# Shaping a nanobody against a PatA-like domain

The starting design is a 120-residue nanobody that sits against the strands of a bacterial PatA-like N-terminal domain-containing protein. All structures and effects here come from prediction, with designs compared by a computed interface score, and none has been confirmed by experiment.

Target sequence: MNMARSGKISSGMSGELIYINPVELFQLINSGGKSGKVDLIFHDGHATILFKEGEIIHASFADLKGKEALFALLSKRKGSFTYNTELAKKYEDLPVLGGFMGLLMEGLQRLDEEQGK

Starting nanobody: DVQLVESGGGLVQAGGSLGLSCAASGTDFSENPVGWYRQAPGKQREMVATSIDDDHTYYADSAKGRFTISRDNAKNTVYLQMNSLKPEDTAVYYCNYGDESDLEAGRHYWGQGTQVTVSS

Backbone model:
Amino acid sequence: MNMARSGKISSGMSGELIYINPVELFQLINSGGKSGKVDLIFHDGHATILFKEGEIIHASFADLKGKEALFALLSKRKGSFTYNTELAKKYEDLPVLGGFMGLLMEGLQRLDEEQGK
Amino acid sequence: DVQLVESGGGLVQAGGSLGLSCAASGTDFSENPVGWYRQAPGKQREMVATSIDDDHTYYADSAKGRFTISRDNAKNTVYLQMNSLKPEDTAVYYCNYGDESDLEAGRHYWGQGTQVTVSS
């Protein structure tokens, strides 16, 4: 939960990915059925993930979009994040990127294959 | 026609200060992420400071305590104040703007860069 500022109240949380990695963060938002915008800041770029009622409706990272952007984030362990629970009205009708568990399983399987496990 | 123009770079002695600015045209920075990156010769470009919105800023460890990002939404400009400069800060500095007004276009815009050189 962010602290209130002078004249404003915001709702969300911020933190470091060494305490809660992207997979854990996304699962927390999904299991709670939450909506909003997650900004992730890495040394090599900025990522944005939009959630609506626990489902991912947008992902971007550098020049990547969609599933490719999401999958690129799953192995990252250093960086910062800000989660704002408000989802701008212009995004409320976007279709889901895919079912959350399906996306997560596909991404983690792809990482295992790329790492030669 | 979005354009980003950085200015304020130059040559400075170690321990000195510089202020960079990045003015945008063809768009509106308000409520969109803006940031500063740098690239030294032979190295990959790295984040220096990022302002997600008016309330949330992040800094690389190498910049914390010395650099300050700020924005002036009325002037459509983002700034980087750099203090206590070190030779290791020598790089081309780029501003980056993430235009979230059209997710399908999904554009990140980069300036042409401004050279900062810190001599010992």

Residues are numbered sequentially along each chain, without an antibody numbering scheme. The binder's CDR2 lies across target D39, I41, S80 and T82. Its framework residue M47 makes a backbone hydrogen bond with target H43, and P33 in CDR1 rests on target H46. CDR3 reaches target K37, H58, K65 and Y91. Each step edits the template, meaning the best design so far.

## The CDR3 loop and the CDR2 strand

What does H108N do to a CDR3 histidine that only grazes target H46 and A62? It brings a predicted loss. The asparagine lies against A62 and hydrogen-bonds to its backbone, and binder G106 gains a backbone bond to target K65, while binder I52 leaves H46. These contacts do not clearly explain the result.

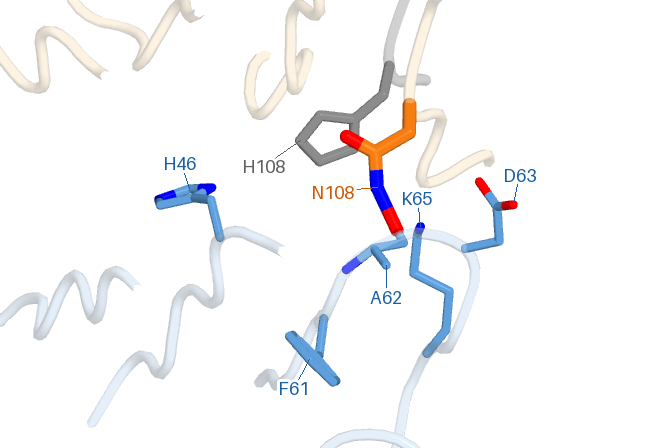
H108N near target H46, A62 and K65, with the old side chain gray, the new one orange and target residues blue. Each close-up shows one of several predicted models, with close polar atoms joined by dashes; some don't hold up in repeat predictions, and the text doesn't count them.

How do S101L and L103I fare together, given that the serine brushes target K90 and the leucine rests on target H58 and Y91? The variant is inferior by the score. The model cannot place it with confidence, so there are no reliable contacts to read, and neither edit can be blamed alone.

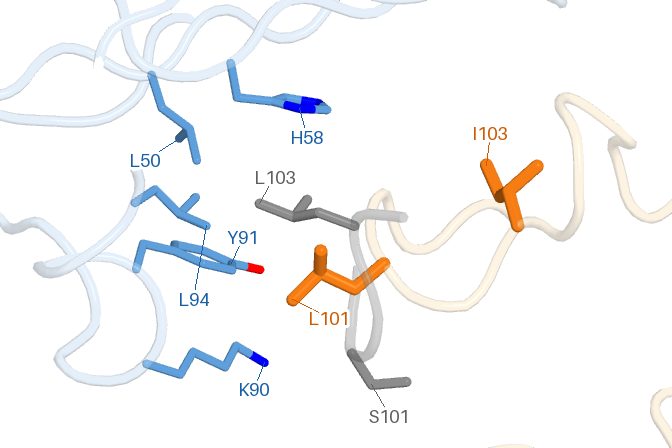
S101L and L103I laid onto the earlier design's pose, near target H58, K90 and Y91.

Binder Y58 lies on target I41 and S80 and hydrogen-bonds to T82 and the backbone of F81. What happens when Y58F removes its hydroxyl? The result is a better predicted binder and becomes the template. The ring keeps its packing without those bonds, and binder D61 gains a salt bridge with target K78. The hydroxyl's bonds may not have repaid the cost of taking it out of water.

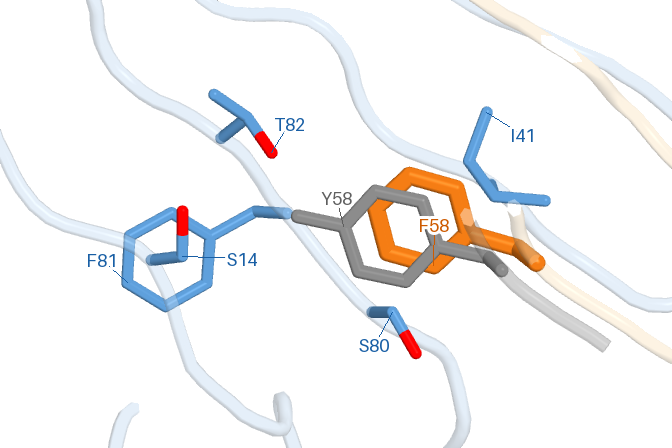
Y58F beside target I41, S80, F81 and T82.

What follows from A105G, where the alanine makes only glancing contact with target K65? A predicted loss follows. The glycine skims target H58 and K65, and binder H108 settles on target A62, but the bridge from binder D61 to target K78 disappears. Glycine may leave the loop more flexible and costlier to hold in place.

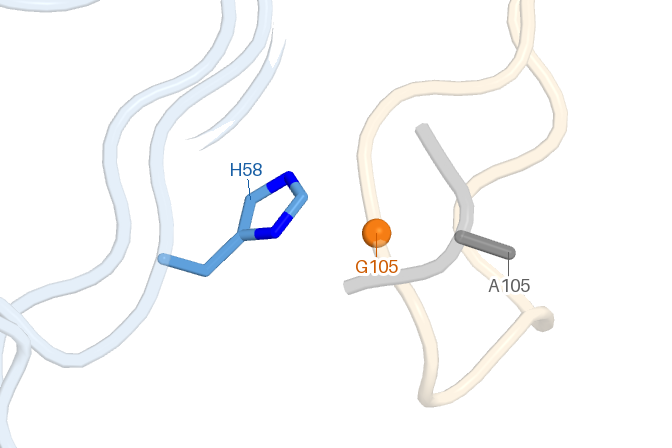
A105G near target H58, with the old binder laid onto the new pose.

How does S101M change the serine's light touch on target K90? The variant is far inferior by the score. Methionine does pack against K90, and binder H108 meets target A62, but binder I52 loses target H46. A long, nonpolar side chain may be poorly suited to this spot beside a charged residue.

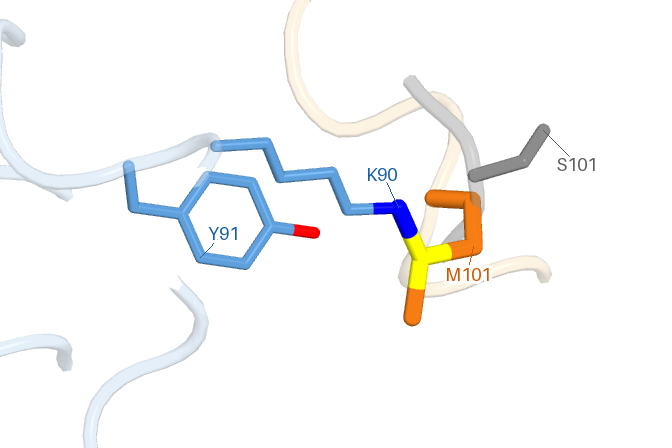
S101M beside target K90 and Y91.

## Side chains over the target's strands

Binder G98 has no stable partner, and G106 just reaches target K65. What comes of G98I with G106W? The pair yields a large predicted gain, and both edits enter the template. I98 rests on target H46, while W106 spreads over target T48, L50, H58, S60 and Y91 and hydrogen-bonds to T48. Binder I52 gives up H46, and L103 gives up H58. The new side chains probably cover surface the glycines left open, though their separate contributions are unknown.

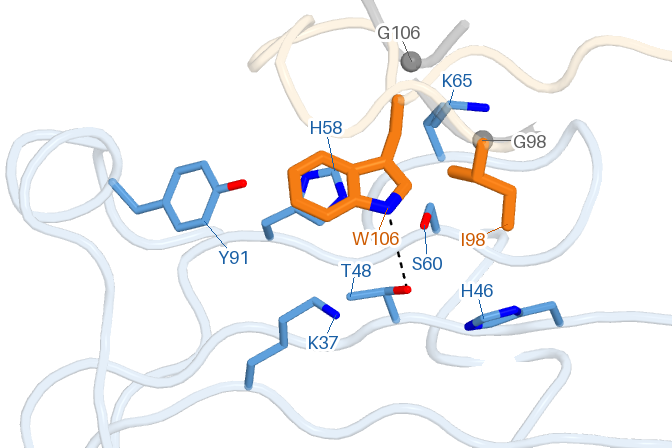
G98I and G106W among target H46, T48, H58, S60 and Y91.

Binder I52 now sits against target D39 and I41. What is the effect of shortening it with I52V? This design is superior by the score and takes over as the template. Valine keeps both contacts and adds target T82, suggesting that the smaller branched side chain nestles more easily against the strands.

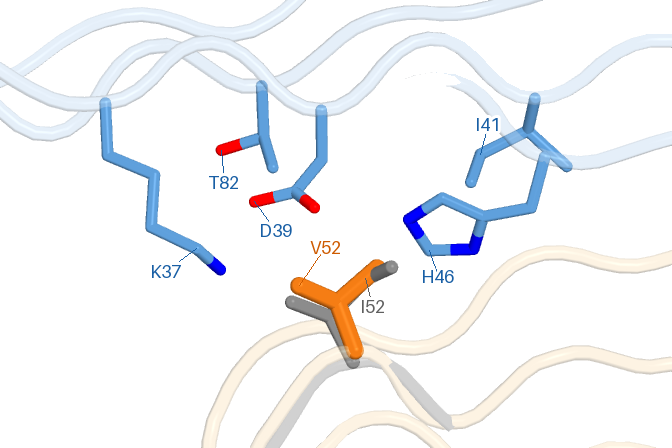
I52V beside target D39, I41 and T82.

Binder E100 forms a salt bridge with target K37, lies near the like charge of target D39, and bonds through its backbone to target Y91. How does E100L shift that balance? It makes a much poorer predicted binder. Leucine keeps the backbone bond and touches target T48, but the salt bridge is gone and binder W106 loses Y91. The attraction to K37 probably outweighs any repulsion from D39.

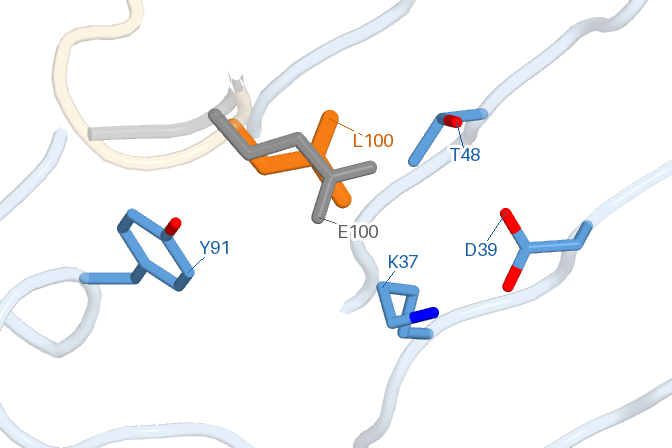
E100L near target K37, D39, T48 and Y91.

What about E100H at that same site beside target K37, together with H56L, where the histidine leans on target T82? The predicted loss is large. L56 touches target R5 and T82, and H100 touches T48 and keeps the backbone bond to Y91. Contacts lapse between binder Y37 and target G45, binder M47 and target I41, and binder V52 and T82. The missing salt bridge is a likely cause, as with E100L, although H56L may contribute.

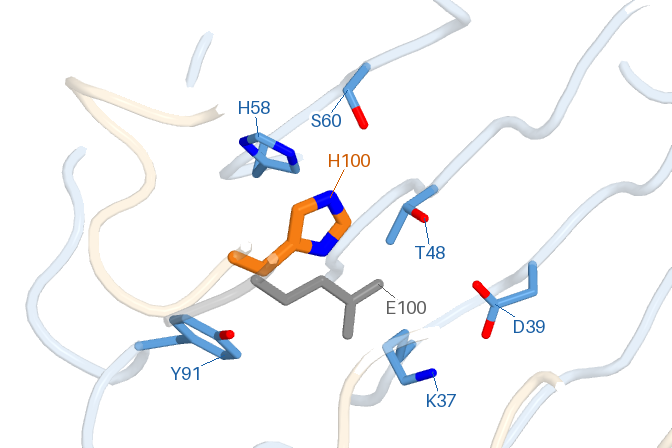
E100H near target K37, D39, T48 and Y91.

## Around target A62 and Y91

In the current template, binder H108 packs against target H46 and A62. What does H108N do in this setting? The score is essentially unchanged, and the histidine stays. Asparagine trades that packing for a hydrogen bond to the backbone of A62. Since the same edit was a predicted loss earlier, its effect seems to depend on the surrounding residues.

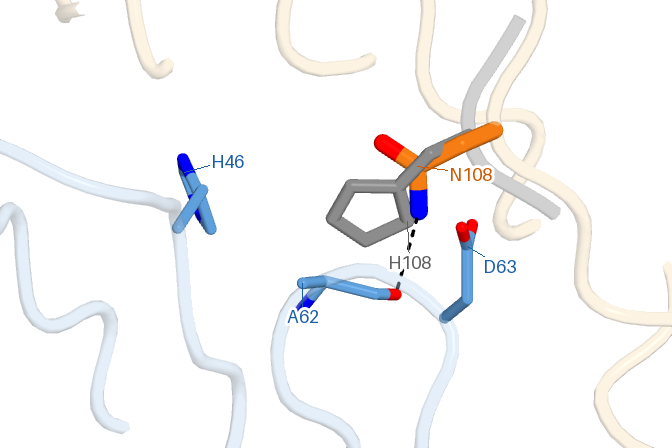
H108N near target H46, A62 and D63.

Binder P33 rests on target H46, and L103 on target Y91 and L94. How does the pair P33L and L103Q compare? It is far inferior by the score. Both positions keep their partners, and Q103 adds a hydrogen bond to the backbone of target K90. However, binder Y37 leaves target G45, and W106 loses a hydrogen bond it has been making to target S60. Losing proline's rigidity or putting an amide on a nonpolar patch could each be responsible.

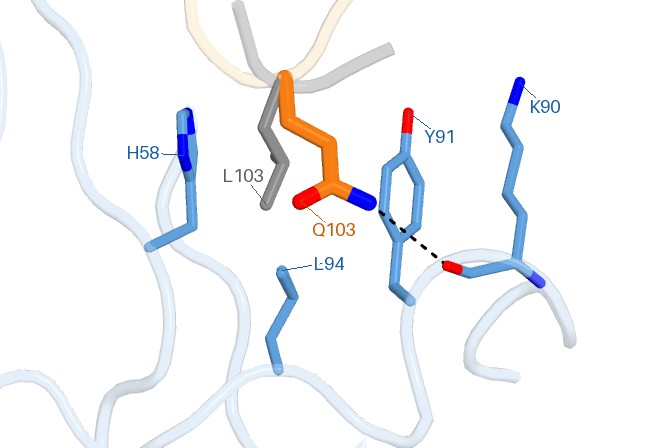
L103Q beside target K90, Y91 and L94.

And what if L103Y alone replaces the leucine on target Y91 and L94? Predicted binding holds about level, so the template keeps leucine. Tyrosine retains both contacts and also reaches target H58. The patch appears to accept a ring without rewarding its extra size.

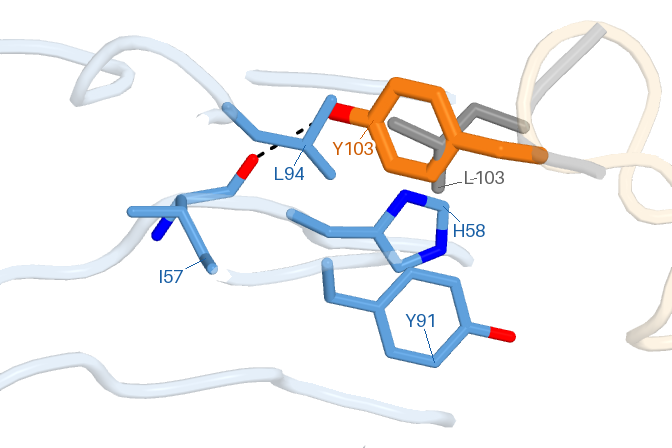
L103Y beside target H58, Y91 and L94.

## Around target T82 and K90

What does H56I make of the histidine's contact with target T82? There is no appreciable change in the score, and the edit is not kept. Isoleucine leans on T82 too, so this contact apparently does not require histidine. That also points toward E100H as the main cost in its pairing with H56L, though leucine itself is untested alone.

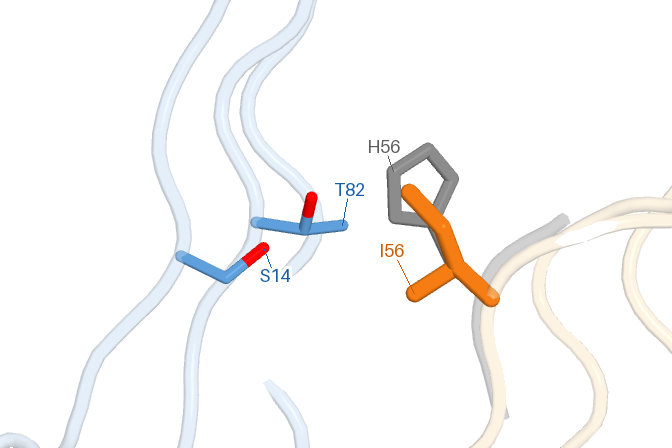
H56I near target S14 and T82.

Binder D55 by now has no lasting target contact, while F58 covers target I41, S80, F81 and T82. What results from D55S with F58E? The variant is a far poorer predicted binder. S55 grazes target R5 and K8. E58 keeps I41 and S80 and hydrogen-bonds to S80, but it loses F81 and T82 and approaches the like charge of target E16. Binder V52 also leaves T82. Lost ring packing and charge repulsion are plausible causes, although D55S is not tested separately.

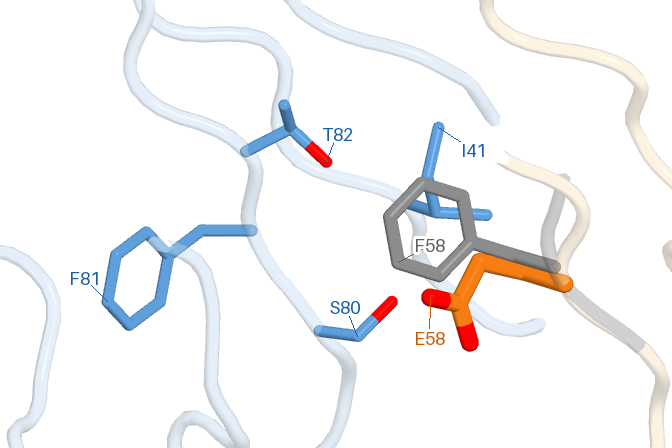
F58E beside target I41, S80, F81 and T82.

How does S101Q fare in place of the serine that brushes target K90? The score stays about even, and serine remains. Glutamine hydrogen-bonds to K90, but such a bond may be worth little where water can do the same job. Its tolerance suggests that length alone did not cause the S101M loss, though the template has changed since then.

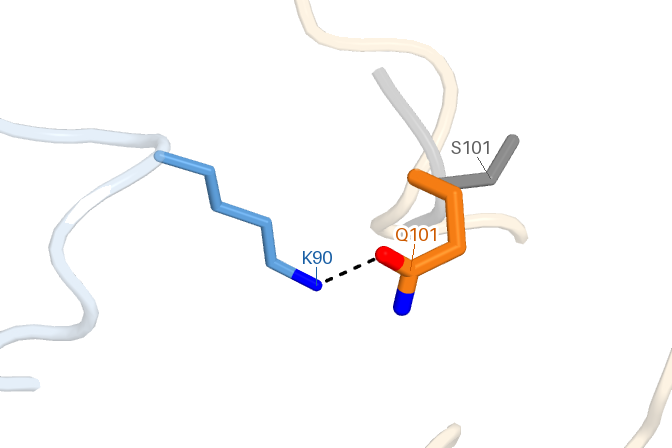
S101Q beside target K90.

What if S101A instead removes the hydroxyl from that lightly touching serine? Again the prediction hardly moves, and the template is unchanged. Alanine still skims target K90, and the salt bridge from binder D61 to target K78 returns. Neither the hydroxyl nor that bridge seems decisive.

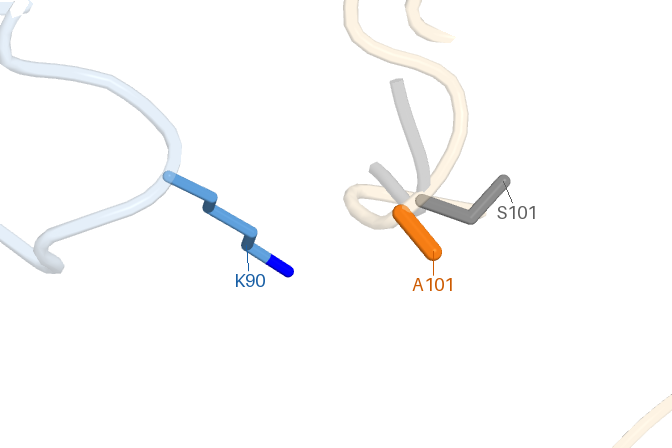
S101A beside target K90.

What happens when D55S, at the aspartate with no stable partner, accompanies F58R, which replaces the ring on target I41, S80, F81 and T82? The outcome is a predicted loss. S55 makes no lasting contact. R58 forms a salt bridge with target E16, touches I41 and hydrogen-bonds to S80, but F81 and T82 are lost, as is the contact of binder V52 with T82. Both this variant and the F58E one carry D55S, so the milder loss here suggests that a positive charge suits the neighborhood of E16 better than a negative one. Neither variant matches the template.

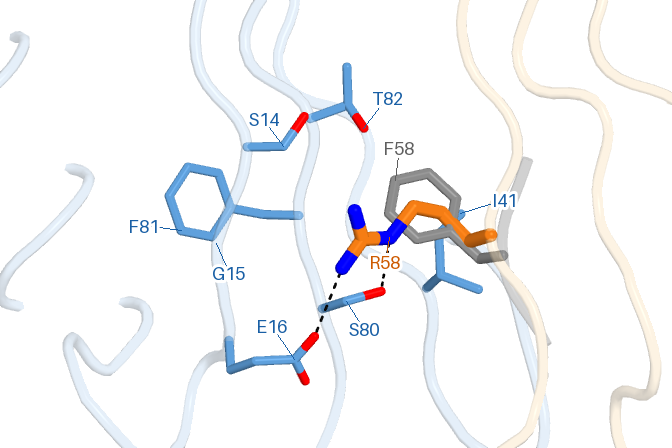
F58R near target E16, I41, S80, F81 and T82.

## What the target wants

The best design carries I52V, Y58F, G98I and G106W. It is far superior to the start by the score, and its interface is predicted with confidence.

Final nanobody: DVQLVESGGGLVQAGGSLGLSCAASGTDFSENPVGWYRQAPGKQREMVATSVDDDHTFYADSAKGRFTISRDNAKNTVYLQMNSLKPEDTAVYYCNYIDESDLEAWRHYWGQGTQVTVSS

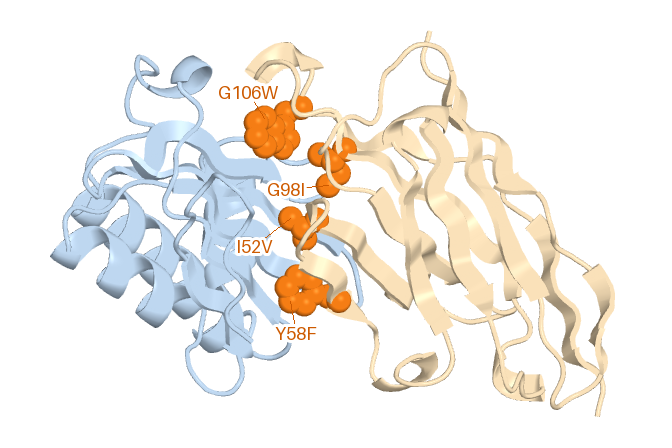
The whole final complex, with the target pale blue, the binder pale orange and the side chains that differ from the start as orange spheres.

The predictions favor nonpolar cover for the target's strands. In CDR2, that means a compact valine at binder position 52 and a phenylalanine at 58, over target I41 and T82. In CDR3, it means isoleucine at 98 on target H46 and tryptophan at 106 across target T48, L50, H58, S60 and Y91, two residues supported only as a pair. They also favor glutamate at binder position 100, facing target K37, and either leucine or tyrosine at 103, on target Y91 and L94.

There is latitude at binder position 56, which takes histidine or isoleucine, and at 101, which takes serine, alanine or glutamine. The predictions weigh against a large nonpolar residue at 101, glycine at 105 and removal of the charge at 100. They also disfavor the paired changes that put a charge at 58 or replace P33 and L103 together. Throughout, an added hydrogen bond or salt bridge is a less dependable guide to predicted gain than a side chain that fits the surface.